Side-chain changes in a minibinder designed against a Pedobacter CinA family protein

The target was a CinA family protein from Pedobacter.

Target sequence: MEKQDVKINRDLIKEVASLLIKSELTIAFVESATGGRLTGEFSMVKNAGKFLRGGLVCYNAKLKEEILKVPHKLIKKFTPESAEVTEAMAIALSDYIDASIHVAVTGLPAPGGSETGEKPVGTMFISAVKGKKLVFSDRILFNGDPEQIVIQTINHCAILLSEISF

Starting binder sequence: QISKGRQAVTAYFALQKLPKDDEDLSWDLVEAMMEDENFGNLDGIKDIKFPEELIEKYSEEQLDEVLQEVYDFYN

All structures and binding effects described here were computed, and none of the binders was made or assayed.

The first step introduced G5Y and Y12L into the binder's first helix, and the variant came out far behind the starting design in the prediction. Gly5 had only grazed target Phe78 and Glu84, whereas Tyr5 lay against target Lys77 and Phe78. Leu12 met target Pro71, as Tyr12 had. However, binder Arg6, Met34 and Phe73 lost contact with target Ala83, Lys77 and Glu87, respectively, suggesting that the added bulk may have shifted the binder.

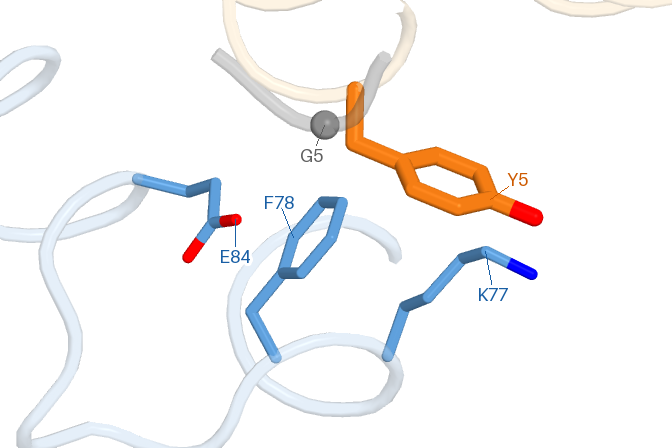
G5Y beside target Lys77, Phe78 and Glu84, with the old side chain in gray, the new one in orange and target residues in blue. The close-ups each come from a single predicted structure, whose polar contacts are dashed; the discussion ignores those that don't recur across predictions.

The combination of R6I, F13Y and P19L was inferior to the starting design by the score. Binder Arg6 had formed a salt bridge with target Glu87, which the uncharged Ile6 could not replace. Binder Phe13 had rested on target Ala88, Ile91 and Ala92; Tyr13 lost Ala92 and brought a hydroxyl to this nonpolar patch. Loop position 19 stayed off the interface.

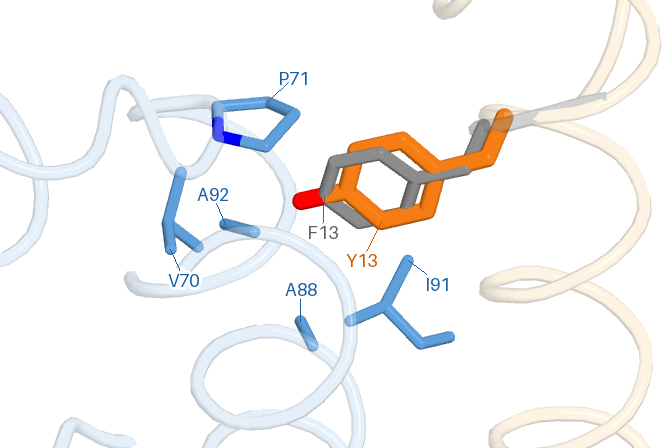
F13Y with target Val70, Pro71, Ala88, Ile91 and Ala92.

F73L and Y74H, in the binder's fourth helix, together underperformed in silico. Phe73 had nestled among target Glu87, Ile91, Val129, Lys132, Lys133 and Leu134, making a backbone hydrogen bond with Leu134. Leu73 merely brushed the lysines, and His74 lost the hydrogen bond from Tyr74 to target Glu87. A salt bridge gained between binder Asp28 and target Lys73 evidently did not compensate.

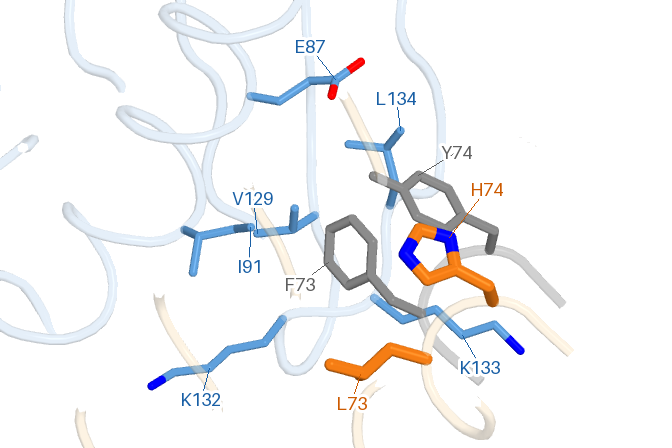
F73L and Y74H with target Glu87, Ile91, Val129, Lys132, Lys133 and Leu134.

The next step made V9F, Y12R and F13V, which were predicted to destabilize the complex severely. Binder Val9 had fitted against target Leu74, Glu84 and Ala88, with binder Tyr12 and Phe13 covering nonpolar surface nearby. The variant could not be placed reliably. Crowding at position 9 and lost aromatic coverage were both plausible causes.

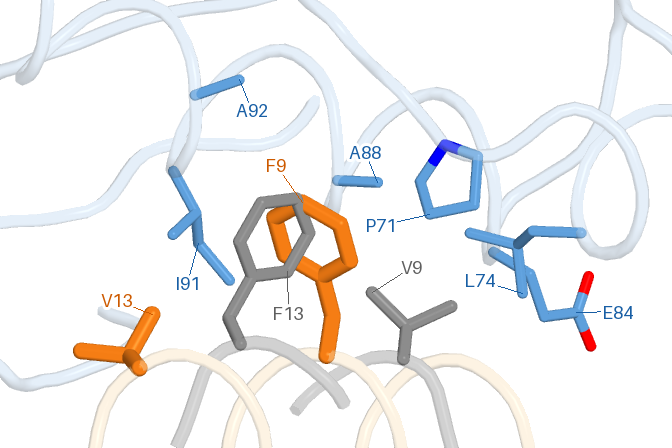
V9F and F13V with target Pro71, Leu74, Glu84, Ala88, Ile91 and Ala92.

With D21N and M34F, the binder came out ahead in the prediction and became the current lead. Loop position 21 made no lasting target contact in either form. In the second helix, Met34 had reached target Lys77, and Phe34 extended that contact to target Phe78. Binder Val9 also gained Phe78, although binder Phe13 lost target Ala92. An aromatic ring suits a lysine's hydrocarbon stem and a neighboring phenylalanine, making M34F the likelier contributor, but it was not tested alone.

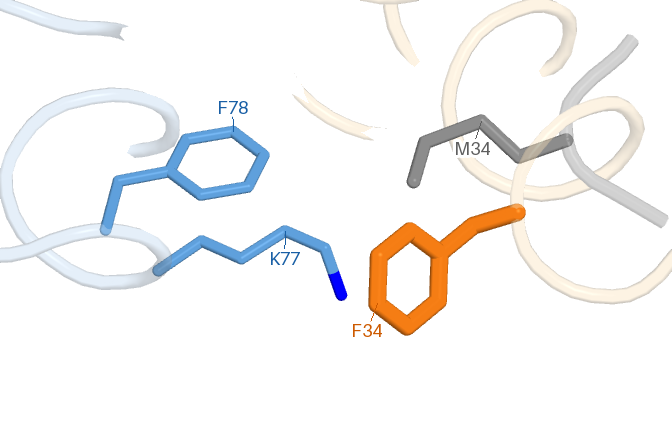
M34F with target Lys77 and Phe78.

Applied to this lead, V9L and F73Q were expected to hurt binding greatly. No dependable bound structure emerged. Leucine lengthened a binder side chain already enclosed by target Leu74, Phe78, Glu84 and Ala88, while glutamine put a polar amide where a ring had met target Ile91 and Val129.

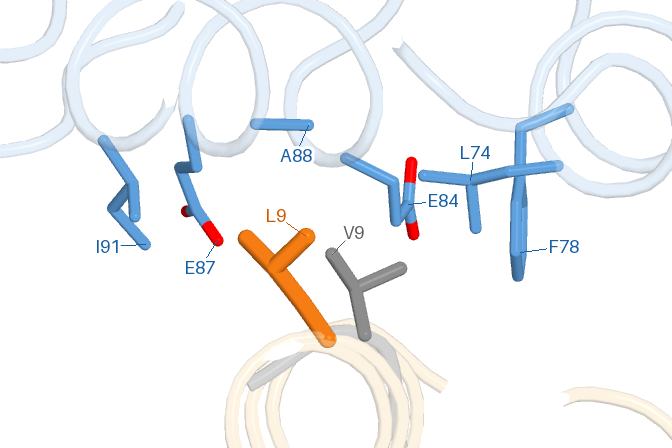
V9L with target Leu74, Phe78, Glu84, Glu87, Ala88 and Ile91.

A variant carrying R6W, V9P and F13Y was far inferior by the score. Its position on the target was uncertain. Tryptophan removed the charge that had paired with target Glu87, and proline, which lacks a backbone amide hydrogen, may have distorted the binder helix bearing all three changes.

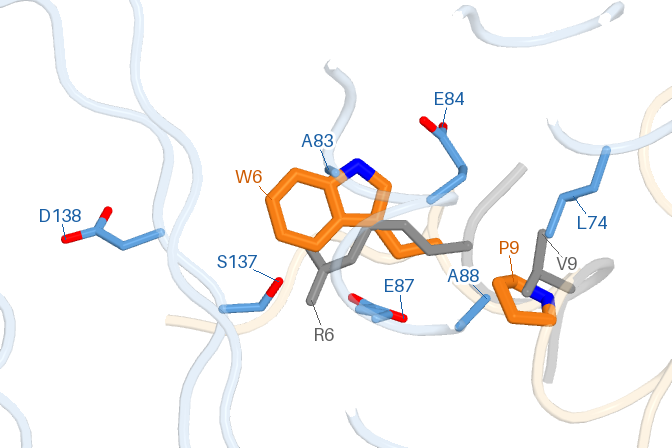
V9P and R6W with target Leu74, Ala83, Glu84, Glu87, Ala88, Ser137 and Asp138.

F73M alone underperformed the current lead by a wide margin in silico. Binder Met73 retained the backbone hydrogen bond to target Leu134 and still touched Ile91 and Lys133, but it lost Val129 and Lys132. Binder Val9 and Tyr12 also lost some contact. This isolated change suggested that hydrophobicity and the backbone bond were insufficient without the shape of the phenyl ring.

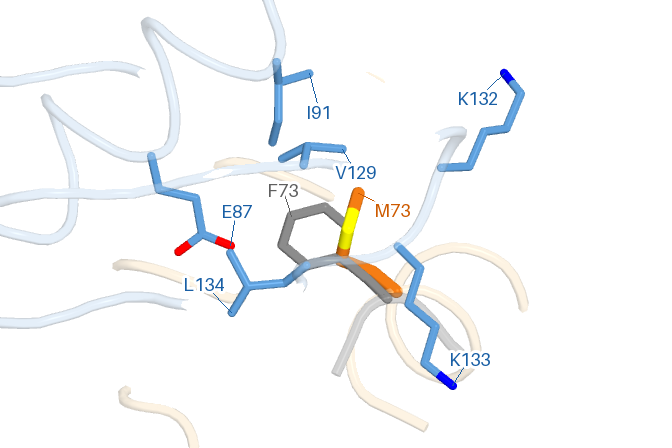
F73M with target Glu87, Ile91, Val129, Lys132, Lys133 and Leu134.

Pairing F13Y with F73Q left the binder far behind in the prediction. No trustworthy binding mode was found. Both original phenylalanines had contacted target Ile91, so the changes probably compromised the same hydrophobic patch by adding polar groups.

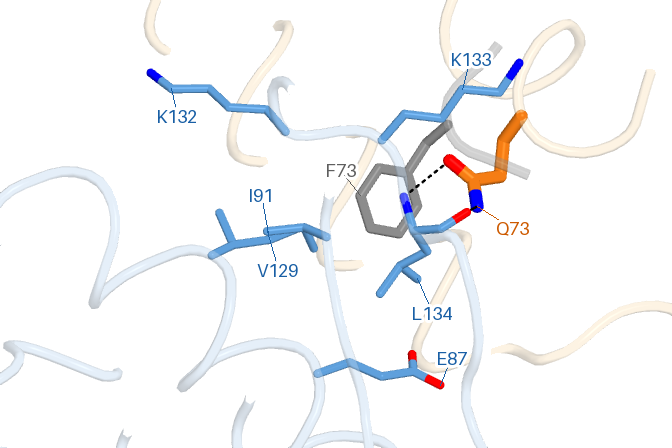
F73Q with target Glu87, Ile91, Val129, Lys132, Lys133 and Leu134.

Y12D, F13D and Y74F were together predicted to destabilize the complex greatly. The interface could not be modelled with confidence. The aspartates replaced binder rings that had covered target Pro71, Leu74, Ala88 and Ile91, a surface ill suited to charge. Binder Phe74 also lacked the hydroxyl that had bonded to target Glu87.

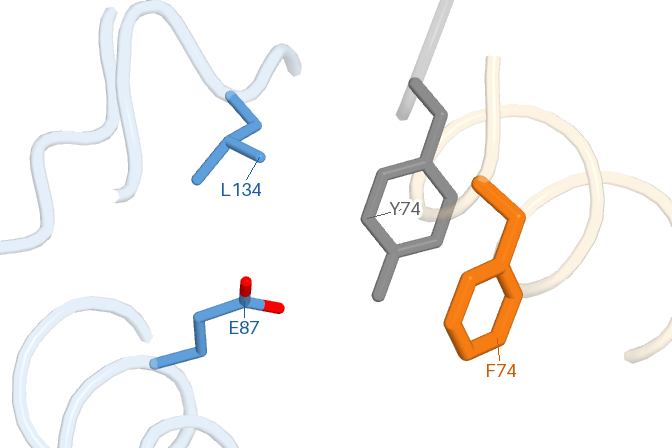
Y74F, laid onto the earlier design's pose, with target Glu87 and Leu134.

The step that combined F73I and N75W was expected to hurt substantially. The variant had no well-defined placement. Branched isoleucine was probably a poor substitute for the flat ring of binder Phe73, and tryptophan added bulk at the chain end, where Asn75 had only skimmed target Lys133.

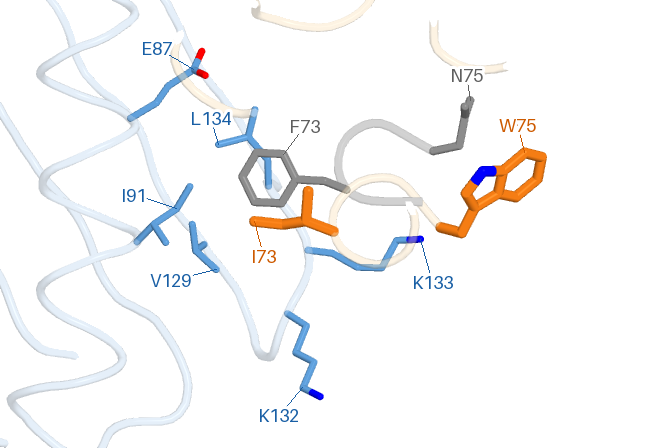
F73I and N75W with target Glu87, Ile91, Val129, Lys132, Lys133 and Leu134.

Y74N, made on its own, proved far inferior by the score. Binder Tyr74 had lain against target Leu134 while hydrogen bonding to Glu87, and the variant yielded no reliable complex. Asparagine can form hydrogen bonds but presumably lacked the reach and surface to do both jobs. The contacts did not explain why the earlier variant with Leu73 and His74 had suffered less.

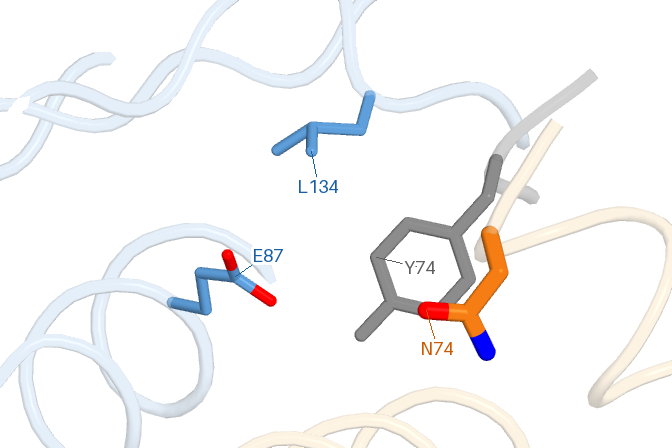
Y74N, laid onto the earlier design's pose, with target Glu87 and Leu134.

The single change Q7M outperformed the current lead in silico and was carried forward. Neither side chain at this first-helix position engaged the target. Elsewhere, binder Phe13 regained target Ala92, binder Trp27 reached target Pro71, and binder Asp28 met target Lys73, while binder Arg6, Val9 and Tyr12 each shed some contact. The effect appeared indirect, perhaps arising from better packing within the binder.

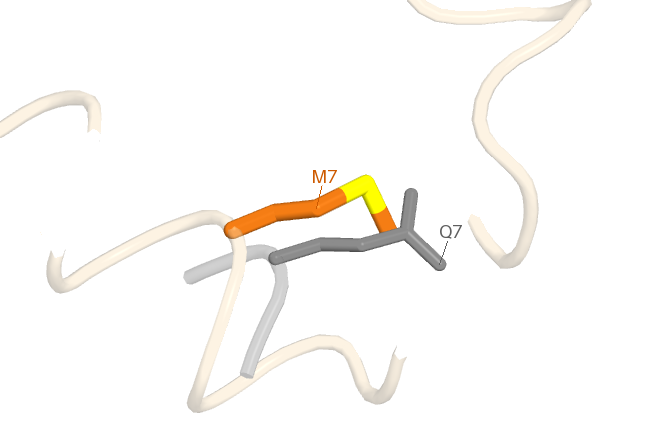
Q7M, with no target residue close enough to be drawn.

R6S, E31D and Y74F put the variant far behind the new lead in the prediction. Binder Ser6 hydrogen bonded to target Glu87 but could not reproduce the salt bridge of Arg6. Binder Glu31 had paired with target Lys77, which the shorter Asp31 no longer reached. Binder Phe74 kept target Leu134 but lost the bond to Glu87, and the salt bridge from binder Asp28 to target Lys73 also disappeared. These polar losses probably mattered, although their shares could not be separated.

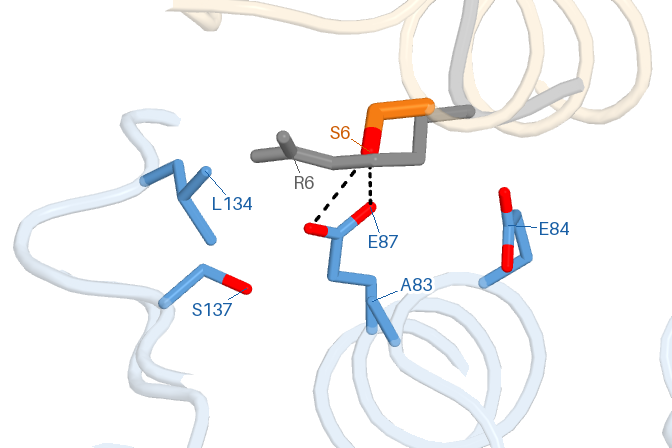
R6S with target Ala83, Glu84, Glu87, Leu134 and Ser137.

Introducing R6K, V9Y and E31T was predicted to destabilize the complex markedly. The binder could not be docked with any certainty. Lysine kept the charge of Arg6 but not its guanidinium group, and threonine removed the charge facing target Lys77. Tyrosine may have overfilled the space that binder Val9 had occupied against target Leu74 and Ala88.

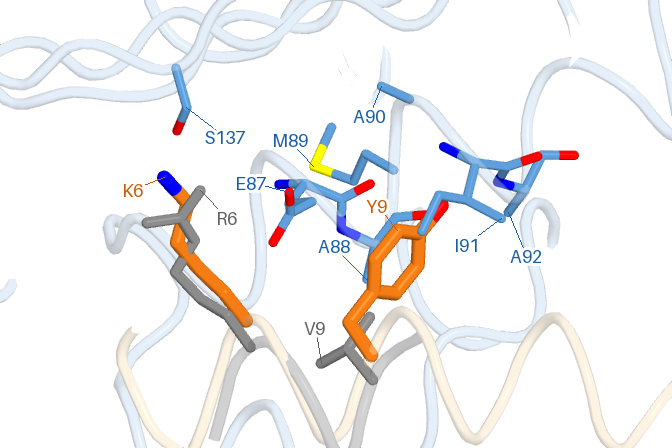
V9Y and R6K, laid onto the earlier design's pose, with target Glu87, Ala88, Met89, Ala90, Ile91, Ala92 and Ser137.

The binder bearing D72K and F73W underperformed badly in silico. Its bound arrangement was unresolved. Asp72 had sat at the edge of target Lys132 and Lys133, where a lysine might be repelled, and tryptophan may have been too large for the site of binder Phe73.

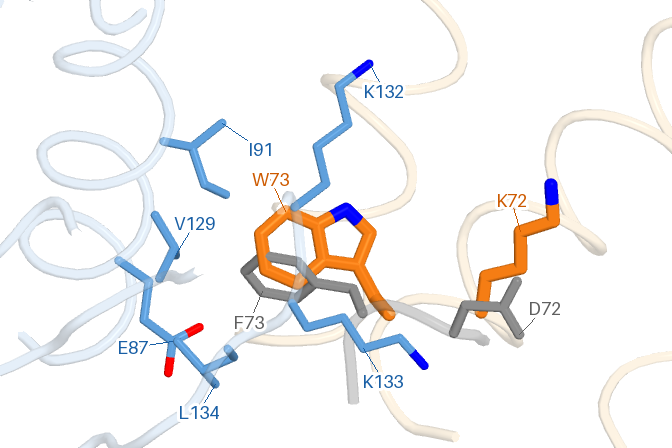
F73W and D72K with target Glu87, Ile91, Val129, Lys132, Lys133 and Leu134.

Q16L, G44K and E56K were together expected to help, and the variant became the current lead. These binder positions, in the first helix, a loop and the third helix, had no persistent target contact before or after. The only contact gained was between binder Phe34 and target Phe78, which had lapsed in the previous lead. Altered folding or net charge may have contributed, but the contacts did not establish a cause.

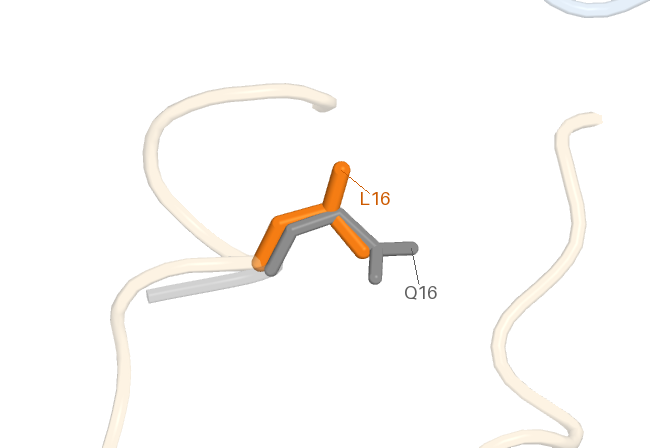
Q16L, with no target residue close enough to be drawn.

L29S and E65K left the prediction essentially unchanged and were not retained. These positions, in the binder's second and fourth helices, remained clear of the target. Binder Asp28 and Glu31 lost some packing against target Lys73 and Lys77, respectively, without apparent cost.

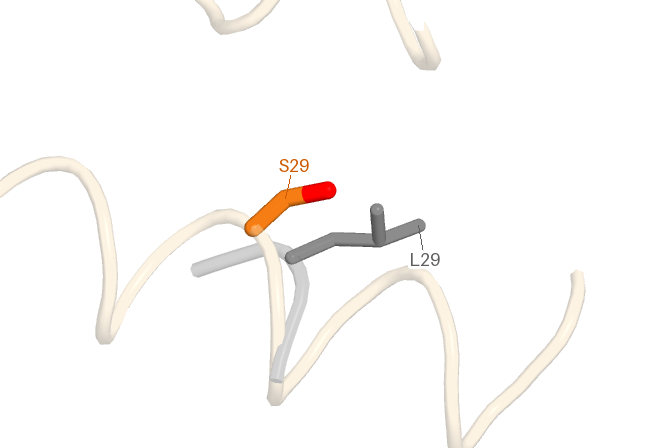
L29S, with no target residue close enough to be drawn.

The best design overall carried Q7M, Q16L, D21N, M34F, G44K and E56K. It was far superior to the starting design by the score, and its interface was predicted with confidence. Of the changed residues, only Phe34 contacted the target directly.

Final binder sequence: QISKGRMAVTAYFALLKLPKNDEDLSWDLVEAMFEDENFGNLDKIKDIKFPEELIKKYSEEQLDEVLQEVYDFYN

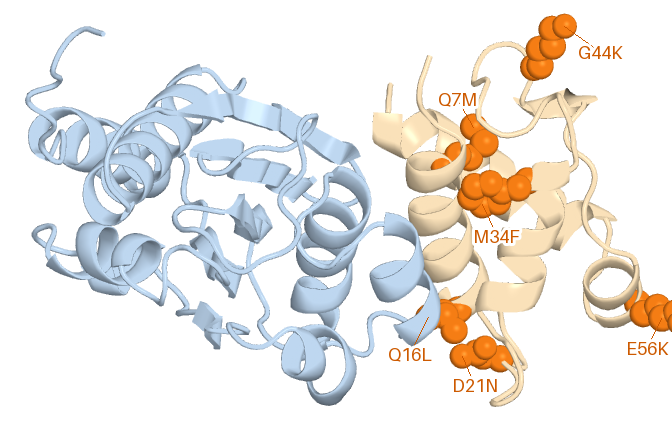
The whole final complex, with the target in pale blue, the binder in pale orange and side chains differing from the start as orange spheres.

For this target, the predictions favored phenylalanine at binder position 73, against target Ile91, Val129 and Lys132 to Leu134, and tyrosine at 74, spanning target Leu134 and Glu87. These had the firmest support, since a single change at either was very costly. Evidence from combined changes favored a compact valine at binder position 9 against target Leu74 and Ala88, and aromatic rings at binder positions 12, 13 and 34, over target Pro71, Ile91 and Phe78, respectively. Binder Trp27, never varied, also covered target Pro71 and Leu74. The favored designs paired binder Arg6, Asp28 and Glu31 with target Glu87, Lys73 and Lys77, respectively. The predictions argued against bulk at binder positions 5 and 9, polar groups at 13, any tested replacement at 73 or 74, and shortening or neutralizing Arg6 and Glu31. Most retained changes lay outside the interface, making such positions worth exploring while these contacts are preserved.